Researcher: The target is a MoaF-like domain-containing protein from Myroides: MPYNYRTMNNKIIIASLAIALSVGACQSKTEKESTSSEILESTSASHTSTLIGHKAEIQFPEMKATIEYTSTDTLHWSTVGENGAVNEGDEKMSYKALGEDLHFLNWIEQDGFTVSQIINTKTGEVTAFWSYNGADQKRESQFVTGTFRLID

The starting design is a 67-residue minibinder: MKILARKNKGDTVTITFRDDDGKKLRLRLPASKFSSSGYNAKDTSALEAFVELVLKNPPAGSELEEV

Predicted starting complex, target first:
Amino acid sequence: MPYNYRTMNNKIIIASLAIALSVGACQSKTEKESTSSEILESTSASHTSTLIGHKAEIQFPEMKATIEYTSTDTLHWSTVGENGAVNEGDEKMSYKALGEDLHFLNWIEQDGFTVSQIINTKTGEVTAFWSYNGADQKRESQFVTGTFRLID
Amino acid sequence: MKILARKNKGDTVTITFRDDDGKKLRLRLPASKFSSSGYNAKDTSALEAFVELVLKNPPAGSELEEV
């Protein structure tokens, strides 16, 4: 009784209380936004030029894609299948520069294929998290890794 | 059948394919009716299966034309 009951229930209750306290303590973030936003925006704009406006190739074991990063919220992708078929699409994305060389891109395709992708433009390393409908219409997901290179 | 191309643009998906008689056809449908599975939807097998289903039971707003 005190052995199993105490361990499981108490941890759940403590986690809930911690969440409530965090919400109450975070009032100051709204008042410093203007100055930090100007500095972050300038730095972010400088960092975006290493990716945005460029055309690149990303190679995964599963497929190869050519991508045009047309703006901070749009991209165009193209792949060629094993039989020579061309696939392409325009996507509206959420984009954030995480640093000088790190770019975080997120989008949802028309069939619900979802990509969260980090590109390191210095090393060429790409990590993506794909989410999609499996053959039985259940959602499936996987991490994939690949390489990135500029081709413009 | 052989898939030649798939293009997703705005609210429309366009699939170009060659049927077993050698005709080149273009299937156009609303993106909301495009239902292909997995990352395999970026290869020809999933697209072939989807096109066969659509040709058998075309969803509202779909169009088929010879190219």
């Amino acid at each position: 009784m005190p052995y199993n009951y105490r361990t499981m229930n108490n941890k759940i209750i403590i986690a809930s209380l911690a969440i409530a306290l965090s919400v109450g303590a975070c009032q100051s973030k709204t008042e410093k936004e203007s100055t930090s936003s100007e500095i972050l925006e300038s730095t972010s704009a400088s960092h975006t030029s290493t990716l945005i406006g460029h055309k690149a190739e990303i190679q995964f074991p599963e497929m190869k894609a050519t991508i045009e990063y047309t703006s901070t919220d749009t991209l165009h992708w193209s792949t060629v299948g094993e039989n020579g078929a061309v696939n392409e699409g325009d996507e509206k994305m959420s984009y954030k520069a995480l640093g000088e060389d790190l770019h975080f891109l997120n989008w949802i395709e028309q069939d619900g294929f979802t990509v969260s992708q980090i590109i390191n433009t210095k090393t060429g390393e790409v990590t993506a998290f794909w989410s999609y409908n499996g053959a039985d219409q259940k959602r499936e997901s996987q991490f994939v890794t690949g390489t990135f290179r500029l081709i413009d | 059948m052989k898939i030649l191309a798939r293009k997703n643009k705005g609210d429309t998906v366009t699939i170009t394919f060659r049927d077993d008689d050698g005709k080149k056809l273009r299937l156009r449908l609303p993106a909301s009716k495009f239902s292909s599975s997995g990352y395999n939807a970026k290869d020809t097998s999933a697209l072939e299966a989807f096109v066969e289903l659509v040709l058998k039971n075309p969803p509202a707003g779909s169009e088929l034309e010879e190219v």

How does it sit?

Modeller: Every structure and binding effect here is predicted; nothing is measured. The binder's first strand pairs with a target strand, with L4, R6 and N8 making backbone hydrogen bonds along target V86, E88 and D90. Binder N8, G10 and A31 gather around target loop residue Q110, and F34 rests against its neighbour D111. From a binder loop, K42 touches target M63 and F113 and forms a salt bridge with E109.

Researcher: What does A5Y+R6T+Y39E do?

Modeller: It is predicted to diminish binding, and no reliable pose emerges. Binder R6 supplied backbone pairing, A5 only grazed target V86, and Y39 had no steady partner. Threonine generally suits strands, so a simple loss of strand preference is an unlikely explanation, but the three effects cannot be separated.

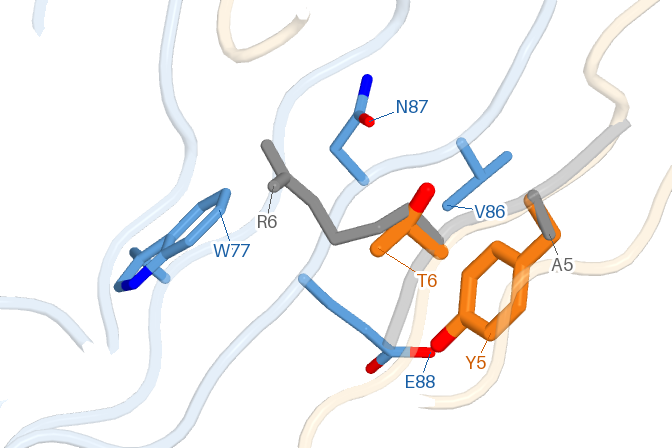
R6T and A5Y overlaid on the earlier pose near target V86, N87 and E88, with old side chains gray, new ones orange and target residues blue. The close-ups each come from a single predicted structure, whose polar contacts are dashed; only those that persist from model to model count as bonds in the text.

Researcher: And I3M+N8H+K9A?

Modeller: Predicted binding diminishes relative to the starting design, with the placement uncertain. Binder I3 and K9 only brushed the target, whereas N8 paired with target E88 and D90 and lay against Q110. A histidine ring might fit that junction poorly, though it is not tested alone.

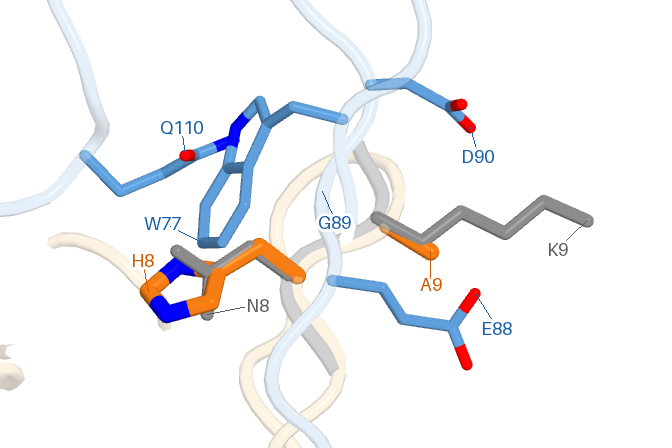
N8H and K9A overlaid on the earlier pose beside target E88, D90 and Q110.

Researcher: How does K2H+F34K+S35T fare?

Modeller: These substitutions are predicted to diminish binding, and leave no trustworthy pose. Of the three original residues, only F34, in the binder's first helix, had a firm contact, against target D111. Lysine might seem a natural partner for aspartate, but it gives up a hydrophobic ring that could also support the binder's fold.

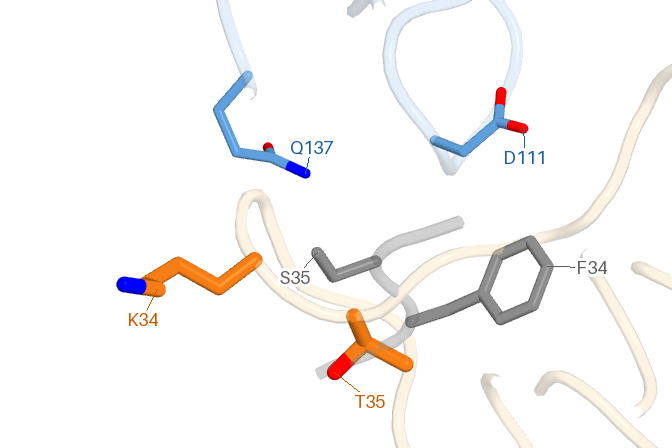
S35T and F34K overlaid on the earlier pose near target D111 and Q137.

Researcher: What about L4Y+N8A+A31V?

Modeller: The prediction is diminished binding, without a dependable pose. Binder L4 paired with target V86, while N8 and A31 both touched Q110. Removing the amide at 8 and adding branching at 31 may disturb the fit around that glutamine.

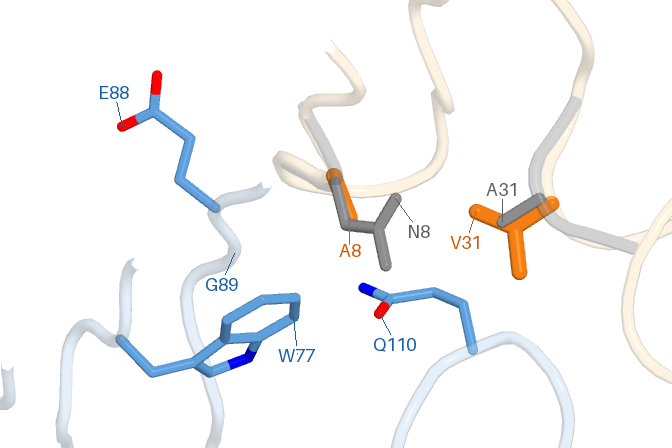
N8A and A31V overlaid on the earlier pose near target E88, G89 and Q110.

Researcher: What happens with K42H?

Modeller: It is predicted to boost binding, and becomes the incumbent, the design to beat. The lysine touched target M63 and F113 and made a salt bridge with E109. Histidine lies against W77 and F113 and hydrogen-bonds to E109. This substitution stands alone, so it earns the credit. Its ring probably suits the two aromatic neighbours while still offering the glutamate a polar partner.

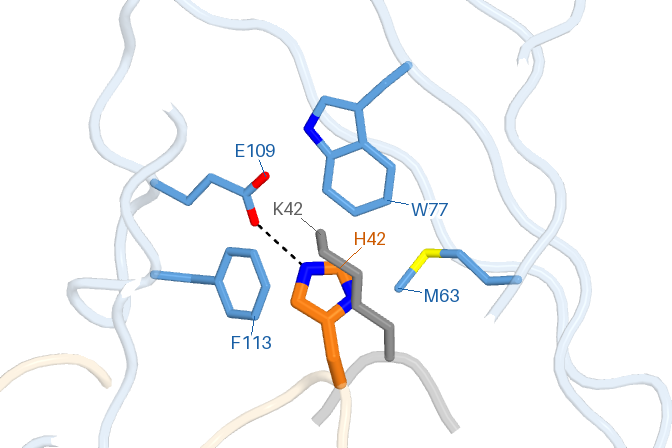
K42H among target M63, W77, E109 and F113.

Researcher: Suppose that design takes R6H+F34L+S35A.

Modeller: Binding is predicted to diminish. Binder H6 keeps arginine's backbone bonds to target V86 and E88 and its contact with N87, and L34 still meets D111. Position 35 stops grazing D111, and binder N40 loses its contact with target Y132. These modest differences do not identify a cause.

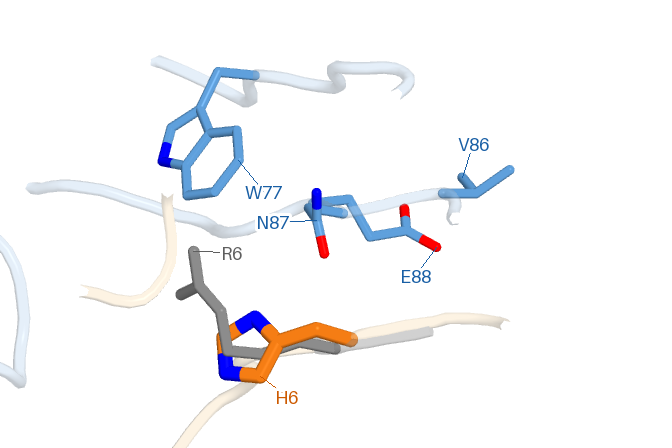
R6H beside target V86, N87 and E88.

Researcher: And R6H by itself?

Modeller: That is predicted to diminish binding sharply. The local contacts survive, but the binder shifts. Binder N8, F34 and N40 come away from target Q110, D111 and Y132, respectively. New contacts from A31 to Q110, and from Y39 to Q110 and D111, apparently fail to compensate. A substitution can preserve its own contacts and still rearrange distant ones.

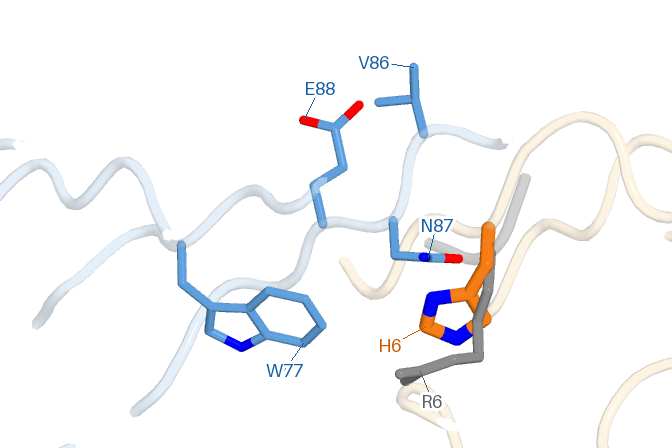
R6H with target W77, V86, N87 and E88.

Researcher: What comes of R6H+D43L+A49Q?

Modeller: A large drop in predicted binding, with no convincing pose. Neither D43, in the binder's loop, nor A49, in its second helix, had a steady target partner. R6H alone is already costly in this background, so the other two need not be responsible.

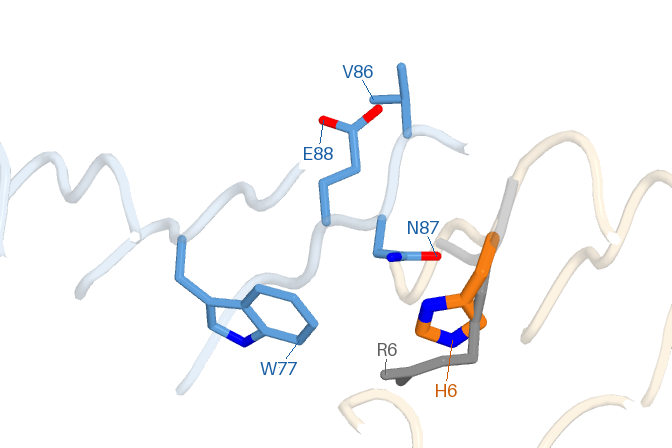
R6H near target V86, N87 and E88.

Researcher: How about A5G+R6H+D43L?

Modeller: Predicted binding is essentially unchanged, and the incumbent stays. Binder H6 now adds hydrogen bonds to target N87, and L43 reaches A135, which aspartate did not. Binder V13 meets Q110, while N40 trades Y132 for N133. Glycine at 5 only skims the target, but its flexibility may let the neighbouring histidine settle differently.

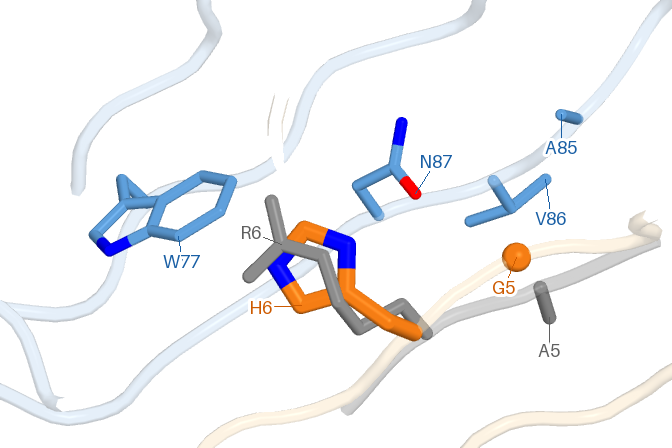
R6H and A5G alongside target A85, V86 and N87.

Researcher: What does R6H+F34L+D43L give?

Modeller: It is predicted to diminish binding greatly, and the pose is unresolved. Two of the replaced residues touched the target, R6 along the paired strand and F34 at D111. As in every design so far that combines H6 with A5, the result falls below the incumbent.

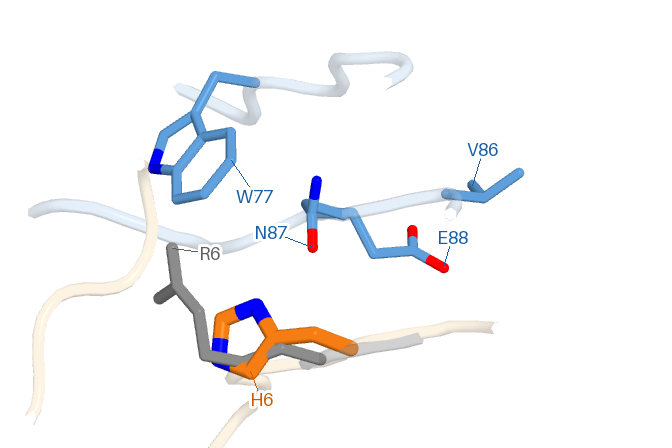
R6H next to target W77, V86, N87 and E88.

Researcher: And R6K+K9N+F34W?

Modeller: Predicted binding diminishes steeply here, with no credible placement. Lysine keeps the charge at binder position 6, but that does not safeguard this combination. Tryptophan could crowd the spot where F34 met target D111, while K9 only skimmed D90 and Q110. The individual effects remain unknown.

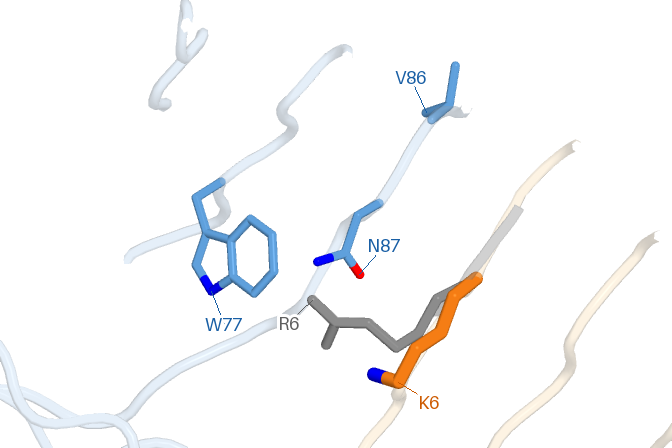
R6K near target W77, V86 and N87.

Researcher: Where does L25Y+H42R+D43E land?

Modeller: Far below the incumbent: it is predicted to diminish binding, and yields no reliable pose. Only H42 had steady target contacts. Arginine could in principle pair with target E109, but its long side chain may fit against W77 and F113 less well than a compact ring.

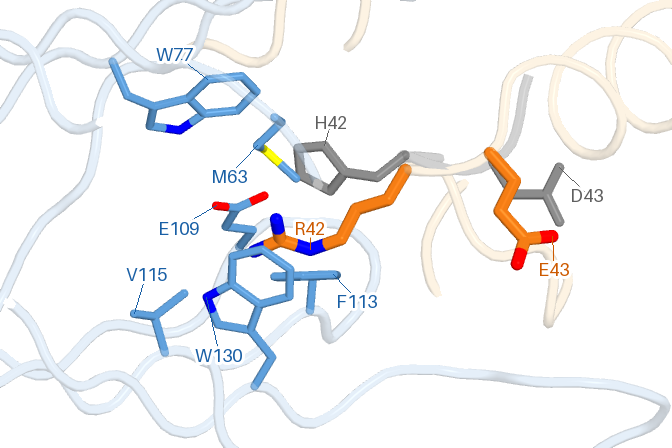
H42R and D43E overlaid on the earlier pose near target W77, E109 and F113.

Researcher: What is the effect of A5G+R6H+L25Y?

Modeller: The combination is predicted to boost binding and becomes the incumbent. In a shifted pose, binder H6 gives up the backbone bond to target V86, keeps the one to E88 and hydrogen-bonds to N87. Binder N8 gains a hydrogen bond to E91 and V13 meets Q110, while N40 leaves Y132.

Both designs with G5 show the N87 bonds, suggesting that glycine helps accommodate histidine. Y25, in the binder's third strand, has no steady target contact, so any contribution is probably indirect.

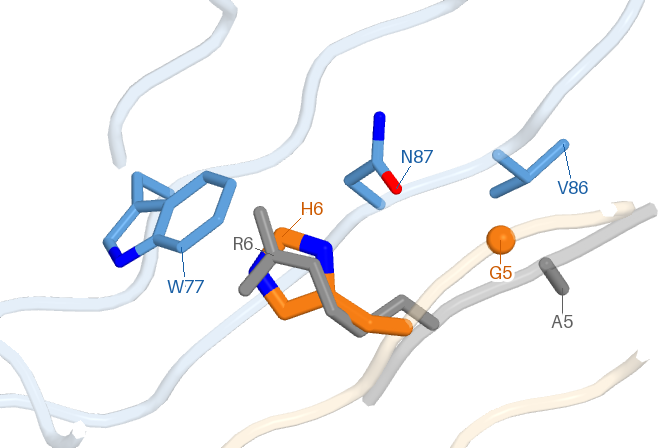
R6H and A5G beside target W77, V86 and N87.

Researcher: From there, what does S35R+N40H+D43Y do?

Modeller: It is predicted to diminish binding substantially. Binder R35 and Y43 find no steady partners, and H40 only grazes target Y132. The pose moves, separating binder A41 from target D111 and breaking the bond from N8 to E91. Three larger side chains may keep this helix and loop from sitting close.

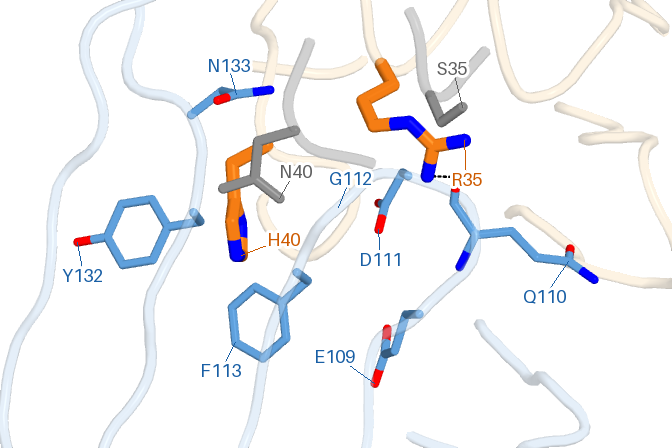
N40H and S35R near target Q110, D111, Y132 and N133.

Researcher: How does K33E+F34L+D43L compare?

Modeller: Predicted binding gets a boost, making this the incumbent. Binder L34 keeps the contact with target D111, and L43 lies against P2 and A135, nonpolar partners that plausibly suit leucine better than aspartate. E33 has no steady partner. As the pose shifts, binder N8 meets G89, T12 bonds to Q110 as V13 leaves it, and N40 bonds to the backbone of N133.

Both leucines appeared together in a much poorer design, so their value seems to depend on the surrounding sequence.

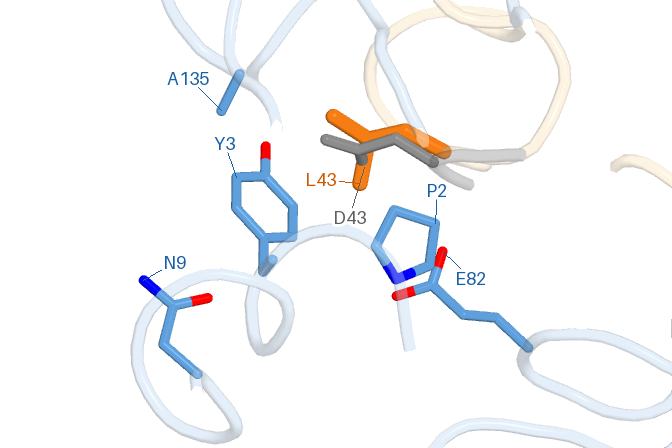
D43L with target P2, E82 and A135.

Researcher: What about A31E+A41T+T44N?

Modeller: A large loss of binding is predicted, and the pose becomes uncertain. All three positions were engaged: binder A31 with target Q110, A41 with D111, and T44 with E82 through backbone and side-chain hydrogen bonds. Larger residues may not fit these close approaches, and E31 could be repelled by the acidic surface nearby.

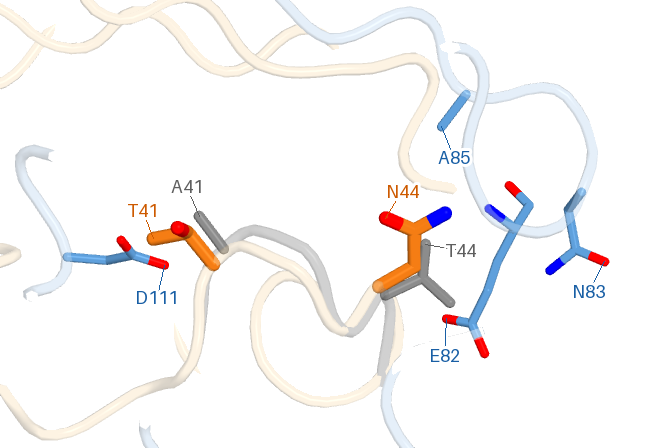
T44N and A41T overlaid on the earlier pose near target E82 and D111.

Researcher: And R26E+S35A+L53A?

Modeller: This is predicted to boost binding, and replaces the incumbent. Binder A35 grazes target Q110 and D111 much as serine did, and positions 26 and 53 have no steady target contact before or after. Alanine may favor the helix at 35, but the contacts do not explain the gain.

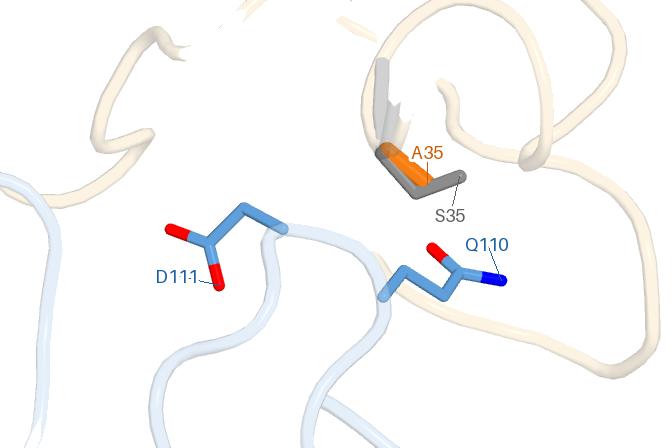
S35A beside target Q110 and D111.

Researcher: Which design is best overall?

Modeller: That one, carrying A5G+R6H+L25Y+R26E+K33E+F34L+S35A+K42H+D43L+L53A. It is predicted to bind far better than the start, with a confidently modelled interface. Its sequence is: MKILGHKNKGDTVTITFRDDDGKKYELRLPASELASSGYNAHLTSALEAFVEAVLKNPPAGSELEEV

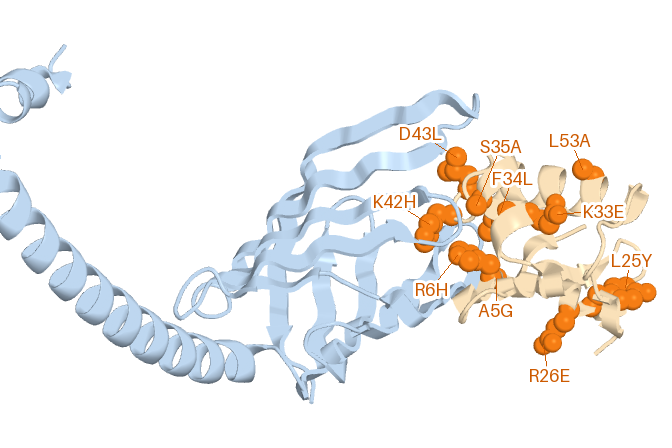
The whole final complex, with the target pale blue, the binder pale orange and side chains that differ from the start as orange spheres.

Researcher: So what does this target want from a binder?

Modeller: The predictions favor a strand that pairs with target V86, E88 and D90 through binder positions 4, 6 and 8. Asparagine at 8 also reaches E91 and Q110, and histidine at 6 engages N87 when glycine precedes it. Around target Q110 and D111, they favor backbone bonds from binder G10, T12 and A41, small residues at 31, 35 and 41, and a hydrophobic one at 34.

The clearest single preference is histidine at 42, against target W77, F113 and E109. Around it, the best design uses S37 and Y39 at target Q137, G38 and N40 at N133, a nonpolar L43 at A135, and the hydroxyl-bearing T44 at E82.

The predictions argue against H6 alongside A5, replacing N8, and adding bulk at the close approaches, although the last two rest on combined substitutions. Positive charge is no shortcut on this acidic surface: designs introducing K34, R35 or R42 all have diminished predicted binding.